# Fitting a nanobody to the helices of a B3/B4 domain protein

The surface this nanobody covers is built from helices, where charged side chains lie among aromatic and aliphatic ones. It belongs to a B3/B4 tRNA-binding domain-containing protein from Bacteroidales.

Target sequence: MILPIISPEISSIVNNYRVGIIEAIASNQATSSQLLEEIRSCSSWLQENFTTDFIKERSSIAATRAAYKAAGKDPSRYRPSCEQLARRVLQGKELYSISMLVDLGNLISLQSGYSVAVLDAAHIKGNTITFSIGREGEDYEGIGRGPLNIAHLPVWRDEIGSFATPTSDSVRTQCEPTTEKILIIINGFDGDVKHLTETMVYTEKLLLRFCEAEEIHSAIYP

Starting nanobody: QVQLQESGGGLVQPGGSLRLSCAASGFFLILYSMSWVRQAPGEGREWVSSINPVFDRTYYADSVKGRFTIARDNVKNTLYLLMDSLKSDDTAVYYCARNKAEYSFDYDSWGQGTQVTVSS

Folding the sequences together gives this model.
Amino acid sequence: MILPIISPEISSIVNNYRVGIIEAIASNQATSSQLLEEIRSCSSWLQENFTTDFIKERSSIAATRAAYKAAGKDPSRYRPSCEQLARRVLQGKELYSISMLVDLGNLISLQSGYSVAVLDAAHIKGNTITFSIGREGEDYEGIGRGPLNIAHLPVWRDEIGSFATPTSDSVRTQCEPTTEKILIIINGFDGDVKHLTETMVYTEKLLLRFCEAEEIHSAIYP
Amino acid sequence: QVQLQESGGGLVQPGGSLRLSCAASGFFLILYSMSWVRQAPGEGREWVSSINPVFDRTYYADSVKGRFTIARDNVKNTLYLLMDSLKSDDTAVYYCARNKAEYSFDYDSWGQGTQVTVSS
Repeated sequence: MILPIISPEISSIVNNYRVGIIEAIASNQATSSQLLEEIRSCSSWLQENFTTDFIKERSSIAATRAAYKAAGKDPSRYRPSCEQLARRVLQGKELYSISMLVDLGNLISLQSGYSVAVLDAAHIKGNTITFSIGREGEDYEGIGRGPLNIAHLPVWRDEIGSFATPTSDSVRTQCEPTTEKILIIINGFDGDVKHLTETMVYTEKLLLRFCEAEEIHSAIYP
Repeated sequence: QVQLQESGGGLVQPGGSLRLSCAASGFFLILYSMSWVRQAPGEGREWVSSINPVFDRTYYADSVKGRFTIARDNVKNTLYLLMDSLKSDDTAVYYCARNKAEYSFDYDSWGQGTQVTVSS
């Protein structure tokens, strides 16, 4: 069981941060037509309930942006993934299908409004992960975007360094076709324990339905 | 194989009650959005109620709201429709159906249906 530690640095930018942690044994494969239909359906729901002008005011997104601003990071330049995904859908663009695990993470993020990381747990070093603030000059390679300046950005670190941010996950921990052990991180900046709990249940059901998940362990921290 | 089998229909007087059951096999009900859909003679299919896999939220057509309750039993893998205050307008064949997706009114599996007749 991986133990998350939330650094006091996070308390200075958000009072009621909560994180959902899910570990499982899962199967990664090409995205099924059934999961694509779920994403399409969720995308239509989002388009009916939000606009590009108002999406930043969705509670989960607004709270994430506020934490970035308090940390001194411009959320418009370093847009949280939850907002990136929502804006793409609201602009009438389809999400690219990558793999079952990646697409599942995107669905959870669209539905909940939280930034969600779905990671290969075999690449996490140690049993403790720490959520804190990125430092000037800290190396970080983002999936599909190259080097990312994570100074002042909320970041997850393991024993060897940074591996995930609410803006973009790292190449070091990205899921692969052979991934079996997974770690899912759901970043609850809004402190809404009820909504985060509901998102955790949703995630577990998706894992069971689409990824043949076993040995599911989940908790909310603190 | 996904299979849905309804039961519990019958003849009932106006104001009466019935409980419909839908036994599912080949999948776990708790993981899917499920619906009850009805079809009166000579009419198209009409959505009645849905329950989704996220938080077991329930949704009802205006015509049945306050009178019908959708529920599921995860141990028995069975979907229910509890129908109270029945009216002649409720006469129909009731189908249990699995939604293609949470926010969809398209279905990928259907039961054979059970007849509900409300006679005055």

Residues are numbered sequentially along each chain, not by an antibody scheme. Every structure and binding effect here is computed rather than measured.

Initially, the nanobody's CDR1 loop rests against target K205, L208 and R209. CDR2 meets target E198, Y202 and K205, while CDR3 covers target E37, E38, S41, C42 and W45. All substitutions are in the nanobody, and each mutant is made from, and compared with, the best design so far.

## P53L + E102S + Y103T

What happens with leucine in place of a CDR2 proline and two small hydroxyl side chains in CDR3?

Result: Predicted binding is greatly improved, and all three substitutions are carried forward. L53 trades proline's backbone hydrogen bond to target K205 for packing against Y202 and K205. S102 keeps a backbone bond to target E38 and replaces a like-charge pairing with another hydrogen bond. T103 hydrogen-bonds to target S41 but gives up tyrosine's packing on S41, C42 and W45.

Elsewhere, binder L31, V54 and F55 gain contacts, while R57 loses its salt bridge to target E198. Better packing and relief of repulsion probably outweigh the losses, though no substitution is tested alone.

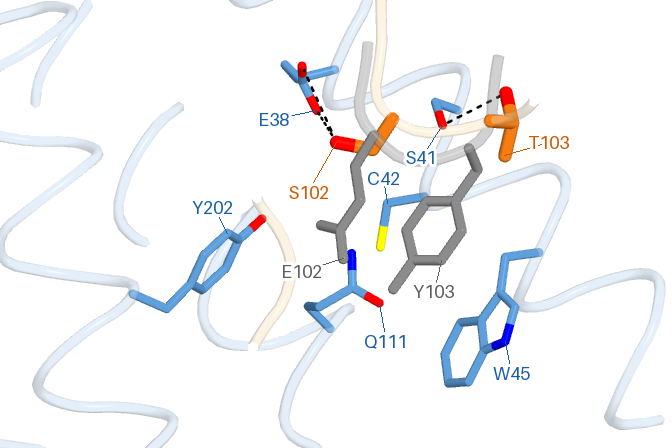
Y103T and E102S, with old side chains gray and new ones orange, beside target E38, S41, C42 and W45 in blue. Dashes in these pictures mark polar contacts in a single prediction; the text counts only contacts that most of the models share.

## I30V + F55R + S102G

How does the design respond to smaller residues in CDR1 and CDR3 and an arginine in CDR2?

Result: The mutant scores far below the best design so far and is dropped. It has no reliable docked position, so only the former contacts offer clues. F55 lay against target Q111, H195, E198 and Y202, a patch that may prefer a ring to a flexible cation. Glycine cannot supply serine's side-chain bond to target E38, and valine has less reach toward K205.

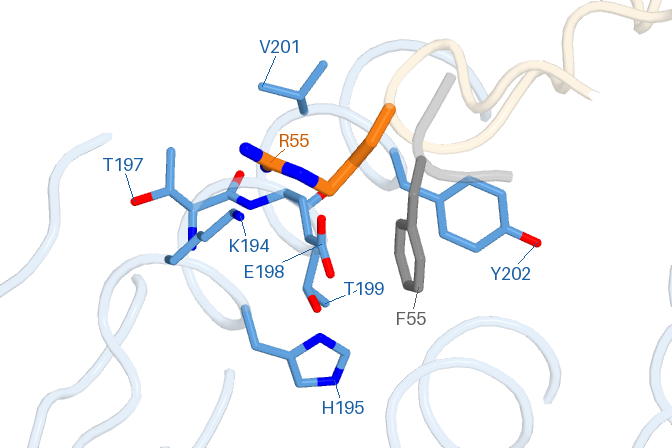
F55R near target H195, E198 and Y202.

## L53Y + V54H

What if two neighbouring aliphatic residues in CDR2 become aromatic?

Result: The pair is predicted to destabilize the complex severely and is not kept. L53 and V54 both touched target Y202, reaching K205 and Q111 respectively. Bulkier, more polar rings may fit poorly there, although the new arrangement is too uncertain to tell.

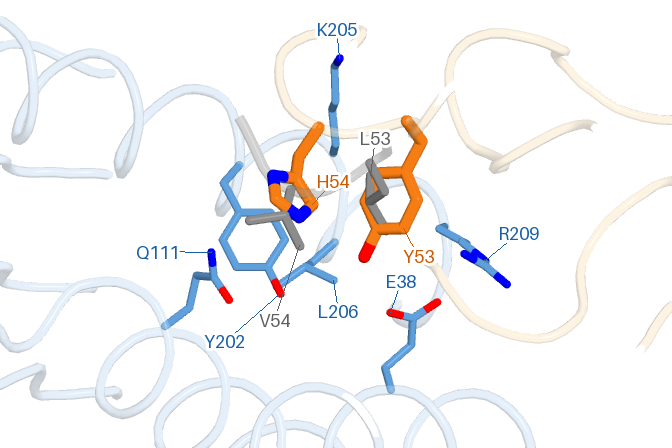
L53Y and V54H with target Q111, Y202 and K205.

## L31Y + D56F

What do rings do in place of a CDR1 leucine and a CDR2 aspartate?

Result: They are expected to hurt greatly, and neither is retained. No clear binding mode emerges. Phenylalanine cannot reproduce D56's salt bridge with target K205, and tyrosine may disturb the fit that L31 had against target K205, L208 and R209.

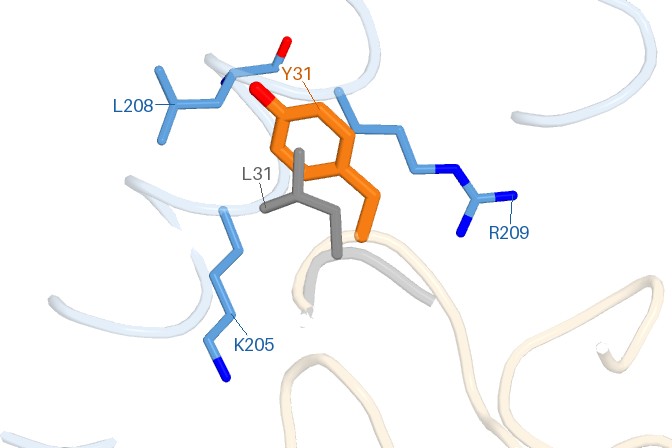
L31Y beside target K205, L208 and R209.

## L31M + F55Q

How do flexible, uncharged side chains fare in CDR1 and CDR2?

Result: Predicted binding is sharply reduced, so the design stays as it was. The mutant cannot be placed with confidence. Methionine preserves the hydrophobicity of L31 but not its branching, while glutamine removes the ring that met target H195 and Y202. Either could be responsible.

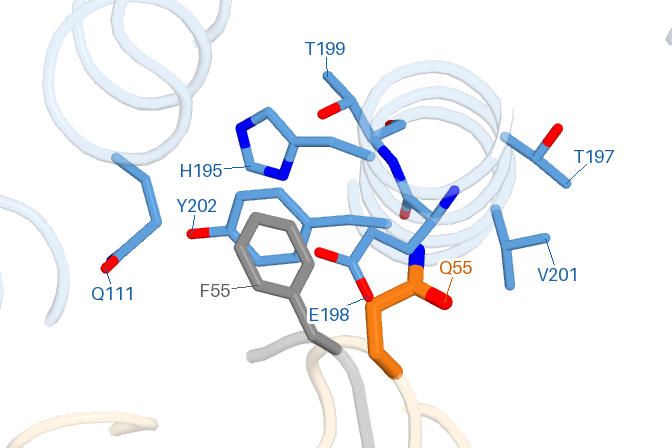
F55Q with target Q111, H195, E198 and Y202.

## F55S + D56E

What follows from shrinking one CDR2 residue and lengthening the acid next to it?

Result: The modelled interface deteriorates badly, leaving no dependable orientation, and the mutant is set aside. Serine is too small to cover the patch under F55. Glutamate keeps the negative charge, but its extra carbon may misalign the salt bridge to target K205.

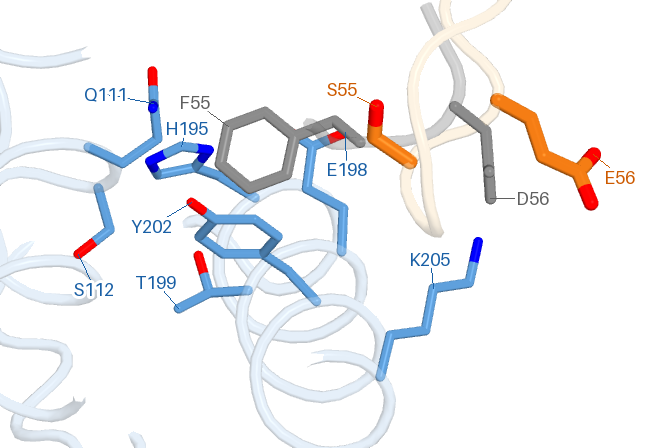
F55S and D56E near target H195, E198, Y202 and K205.

## Y32W + F55R + D56Q

What is the effect of a larger CDR1 ring combined with a more positive CDR2?

Result: This mutant scores far lower and is discarded. Its contacts are unresolved. Previously Y32 leaned on target R209, F55 covered the patch around target Y202, and D56 paired with target K205. Arginine might seem a natural partner for target E198, but any such attraction apparently fails to offset the combined changes.

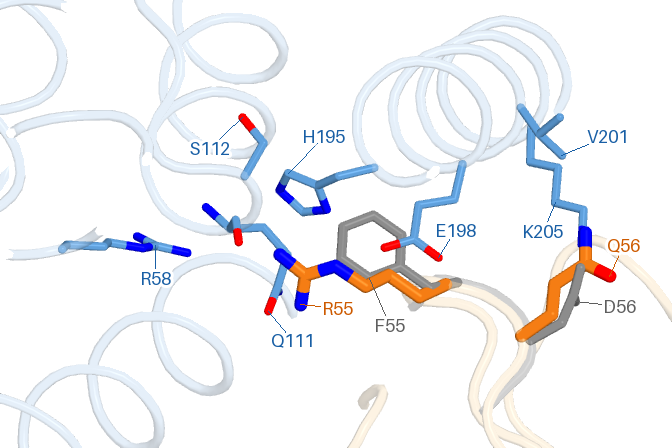
F55R and D56Q beside target H195, E198 and K205.

## L31W + V54Q + S102Y

What happens when each loop receives a larger side chain?

Result: The combination is expected to hurt severely and goes no further. The model finds no convincing placement. Tryptophan may crowd target L208 and R209, glutamine brings a polar group to where valine met target Y202, and tyrosine probably cannot copy serine's short reach to target E38.

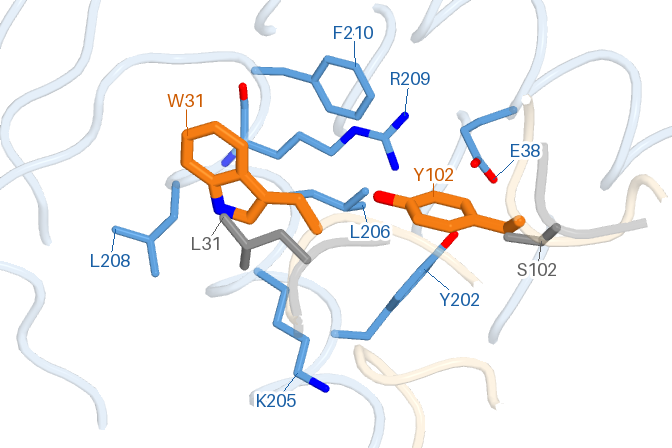
L31W and S102Y with target E38, K205, L208 and R209.

## V54L + K100V + S102R

What if a positive charge moves along CDR3 while a CDR2 valine grows to leucine?

Result: Predicted binding is greatly reduced, and the substitutions are left behind. K100 only grazed target E37, E38 and R209, whereas V54 and S102 made firmer contacts. Extra bulk at those two positions might outweigh arginine's attraction to target E38, but there is no trustworthy structure to confirm this.

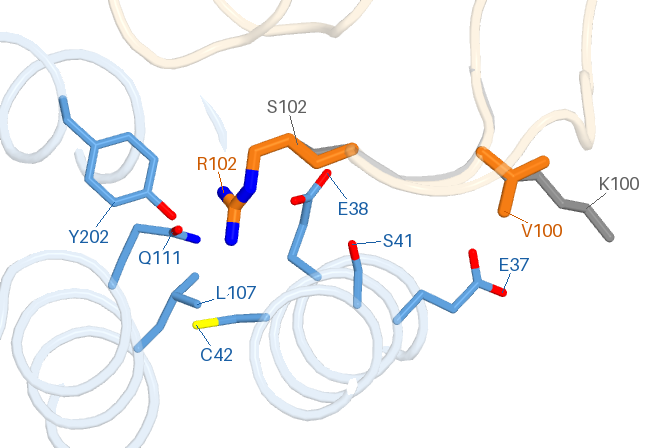
S102R and K100V near target E37, E38 and S41.

## F28R + L53P + F105R

How does restoring the CDR2 proline work alongside arginines in CDR1 and CDR3?

Result: The modelled interface deteriorates, so the best design so far stands. P53 regains its backbone bond to target K205 but lacks leucine's contact with Y202. The nanobody shifts: R57 recovers its salt bridge with target E198, while I30 leaves target K205, V54 leaves target Q111, and L31 loses its backbone bond to target R209. Positions 28 and 105 make no lasting contact before or after, which makes proline the likeliest cause.

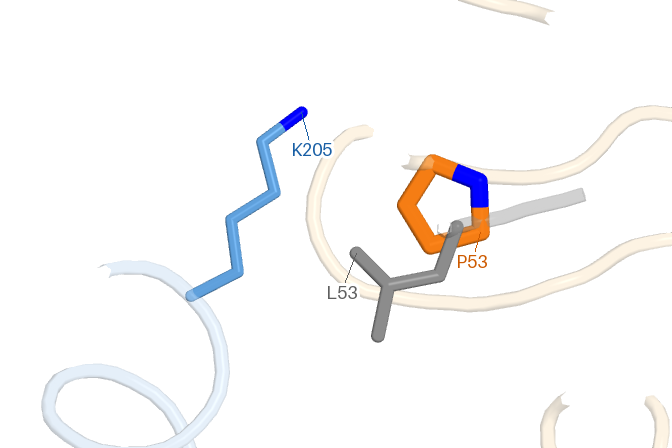
L53P beside target K205.

## Y32D + L53H + A101K

What do an acid in CDR1, a histidine in CDR2 and a lysine in CDR3 bring?

Result: Together they are predicted to destabilize the complex greatly, and none is adopted. On paper, D32 could pair with target R209 and K101 with target E37, but no well-defined complex supports this. Disturbed packing at any of the three positions may cost more than charge pairing offers.

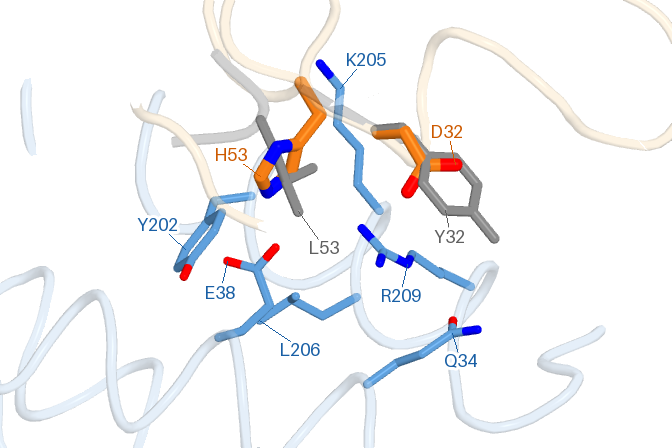
L53H and Y32D with target Y202, K205 and R209.

## F28R + V54T

What about the CDR1 arginine paired with threonine in CDR2?

Result: This mutant scores above the best design so far and takes its place. Threonine, similar in shape to valine, keeps the packing against target Q111 and Y202. R28 just brushes target L208, whereas F28 had no consistent partner. These small differences in contact do not explain the gain.

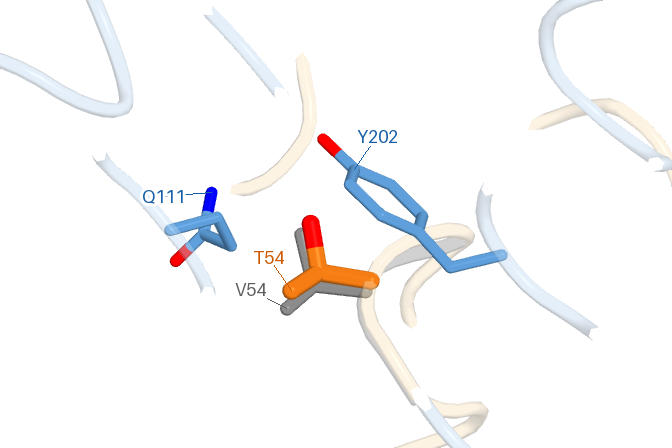
V54T beside target Q111 and Y202.

## T54V + T103Y + F105R

What happens when valine returns to CDR2, and tyrosine to CDR3 along with an arginine?

Result: The modelled interface improves, and all three substitutions are kept. Y103 retains the backbone bond to target S41 and, in place of threonine's side-chain bond, spreads across S41, C42, W45 and Q111 and hydrogen-bonds to Q111. V54 packs as threonine did, and position 105 still has no steady contact. Tyrosine's broader coverage is a plausible explanation, though its effect is not isolated.

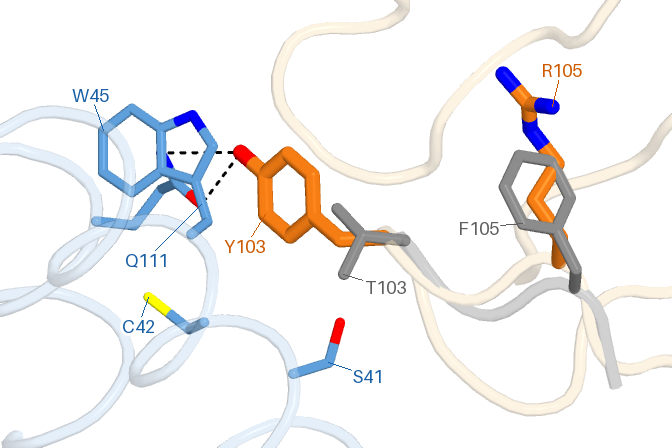
T103Y and F105R with target S41, C42, W45 and Q111.

## V54A + D56E + S102Y

How do alanine and a longer acid in CDR2 combine with another CDR3 tyrosine?

Result: Predicted binding is sharply reduced, and the mutant is rejected. A54 touches target E198 instead of Q111 and Y202, which now meet binder Y102. That tyrosine keeps the backbone bond to target E38 but loses serine's side-chain bond. E56 merely skims target K205, without a salt bridge, and binder F55 leaves target H195 and Y202. New contacts, including binder R57 with target E198, apparently cannot compensate.

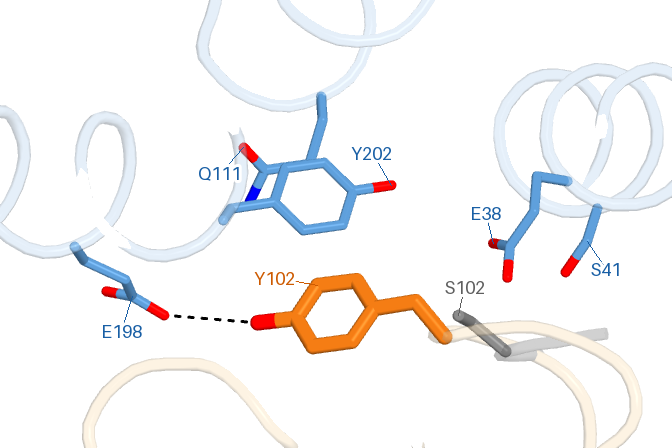
S102Y near target E38, Q111 and Y202.

## L53Q + A101K

What comes of a polar amide in CDR2 and a lysine in CDR3?

Result: The pair is expected to hurt and is not carried forward. Q53 hydrogen-bonds to target E38 and R209 but abandons the packing on Y202 and K205. K101 forms a salt bridge with target E37 and touches S41, while binder Y103 loses its hold on target S41 and C42. The new polar bonds seem to be worth less than the contacts they displace.

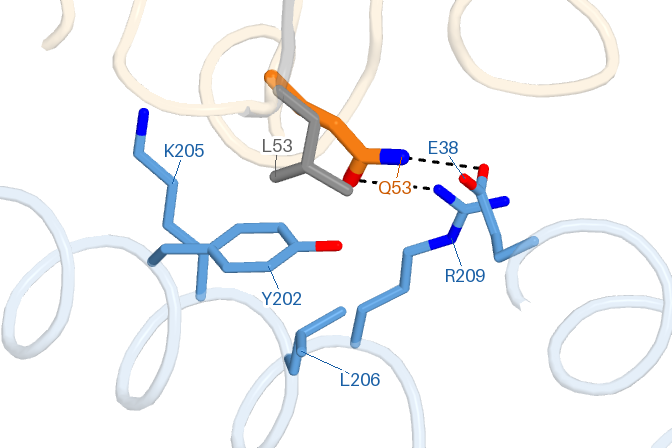
L53Q with target E38, Y202, K205 and R209.

## I30M + L53G + Y103S

What if CDR1 takes a methionine while CDR2 and CDR3 each take a smaller residue?

Result: The mutant scores far below the best design so far and is dropped, its position on the target uncertain. Glycine removes the side chain that met target Y202 and K205, and serine cannot span the patch around target W45. Methionine may also alter the contact with target K205. Lost packing in several loops is the probable cause.

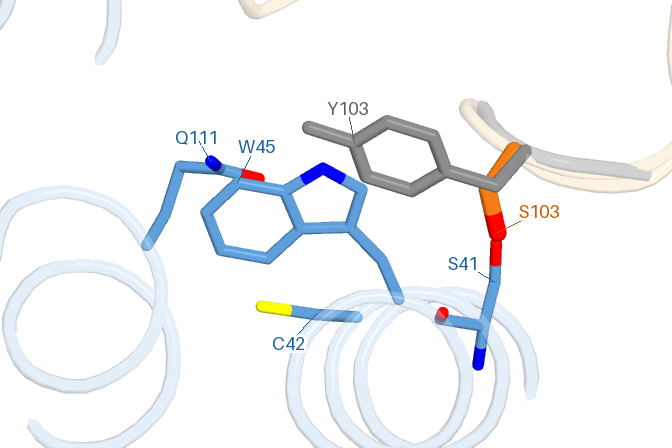
Y103S beside target S41, C42, W45 and Q111.

## F28R + P53L + E102S + F105R relative to the start

The best design overall is the one produced by T54V + T103Y + F105R. It scores far above the start, with a confidently modelled interface.

Final nanobody: QVQLQESGGGLVQPGGSLRLSCAASGFRLILYSMSWVRQAPGEGREWVSSINLVFDRTYYADSVKGRFTIARDNVKNTLYLLMDSLKSDDTAVYYCARNKASYSRDYDSWGQGTQVTVSS

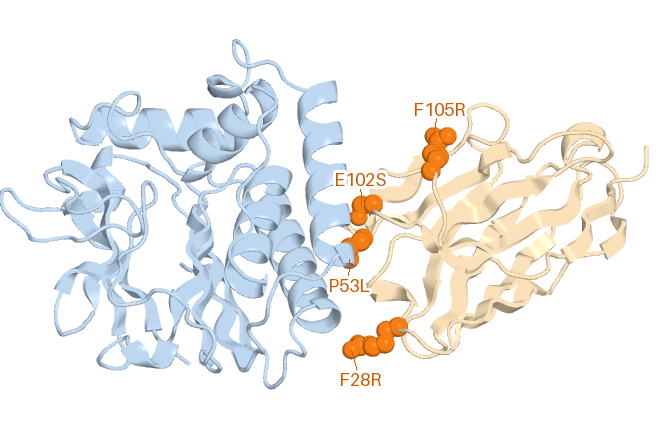
The whole final complex, with the target pale blue, the binder pale orange and the side chains that differ from the start as orange spheres.

## What this target wants from a binder

The predictions favor hydrophobic packing around target Y202 and along the long side chains of K205 and R209, whose carbon stems offer nonpolar surface despite their charged tips. The binder supplies this with branched I30, L31 and L53, aromatic Y32 and F55, and a compact valine or threonine at 54. D56 adds a short acid that pairs with target K205.

In CDR3, they favor a small A101, a serine at 102 that hydrogen-bonds to target E38, and a tyrosine at 103 reaching target W45 and Q111, although threonine is also accommodated. Binder R28 and R105 have no clear interface role.

The predictions argue against an acid beside target E38, bulky residues at binder positions 101 and 102, and replacing L31, L53, F55 or D56. Because substitutions always came in groups, these preferences are inferences. Their common theme is to preserve close packing before adding charge pairs or hydrogen bonds.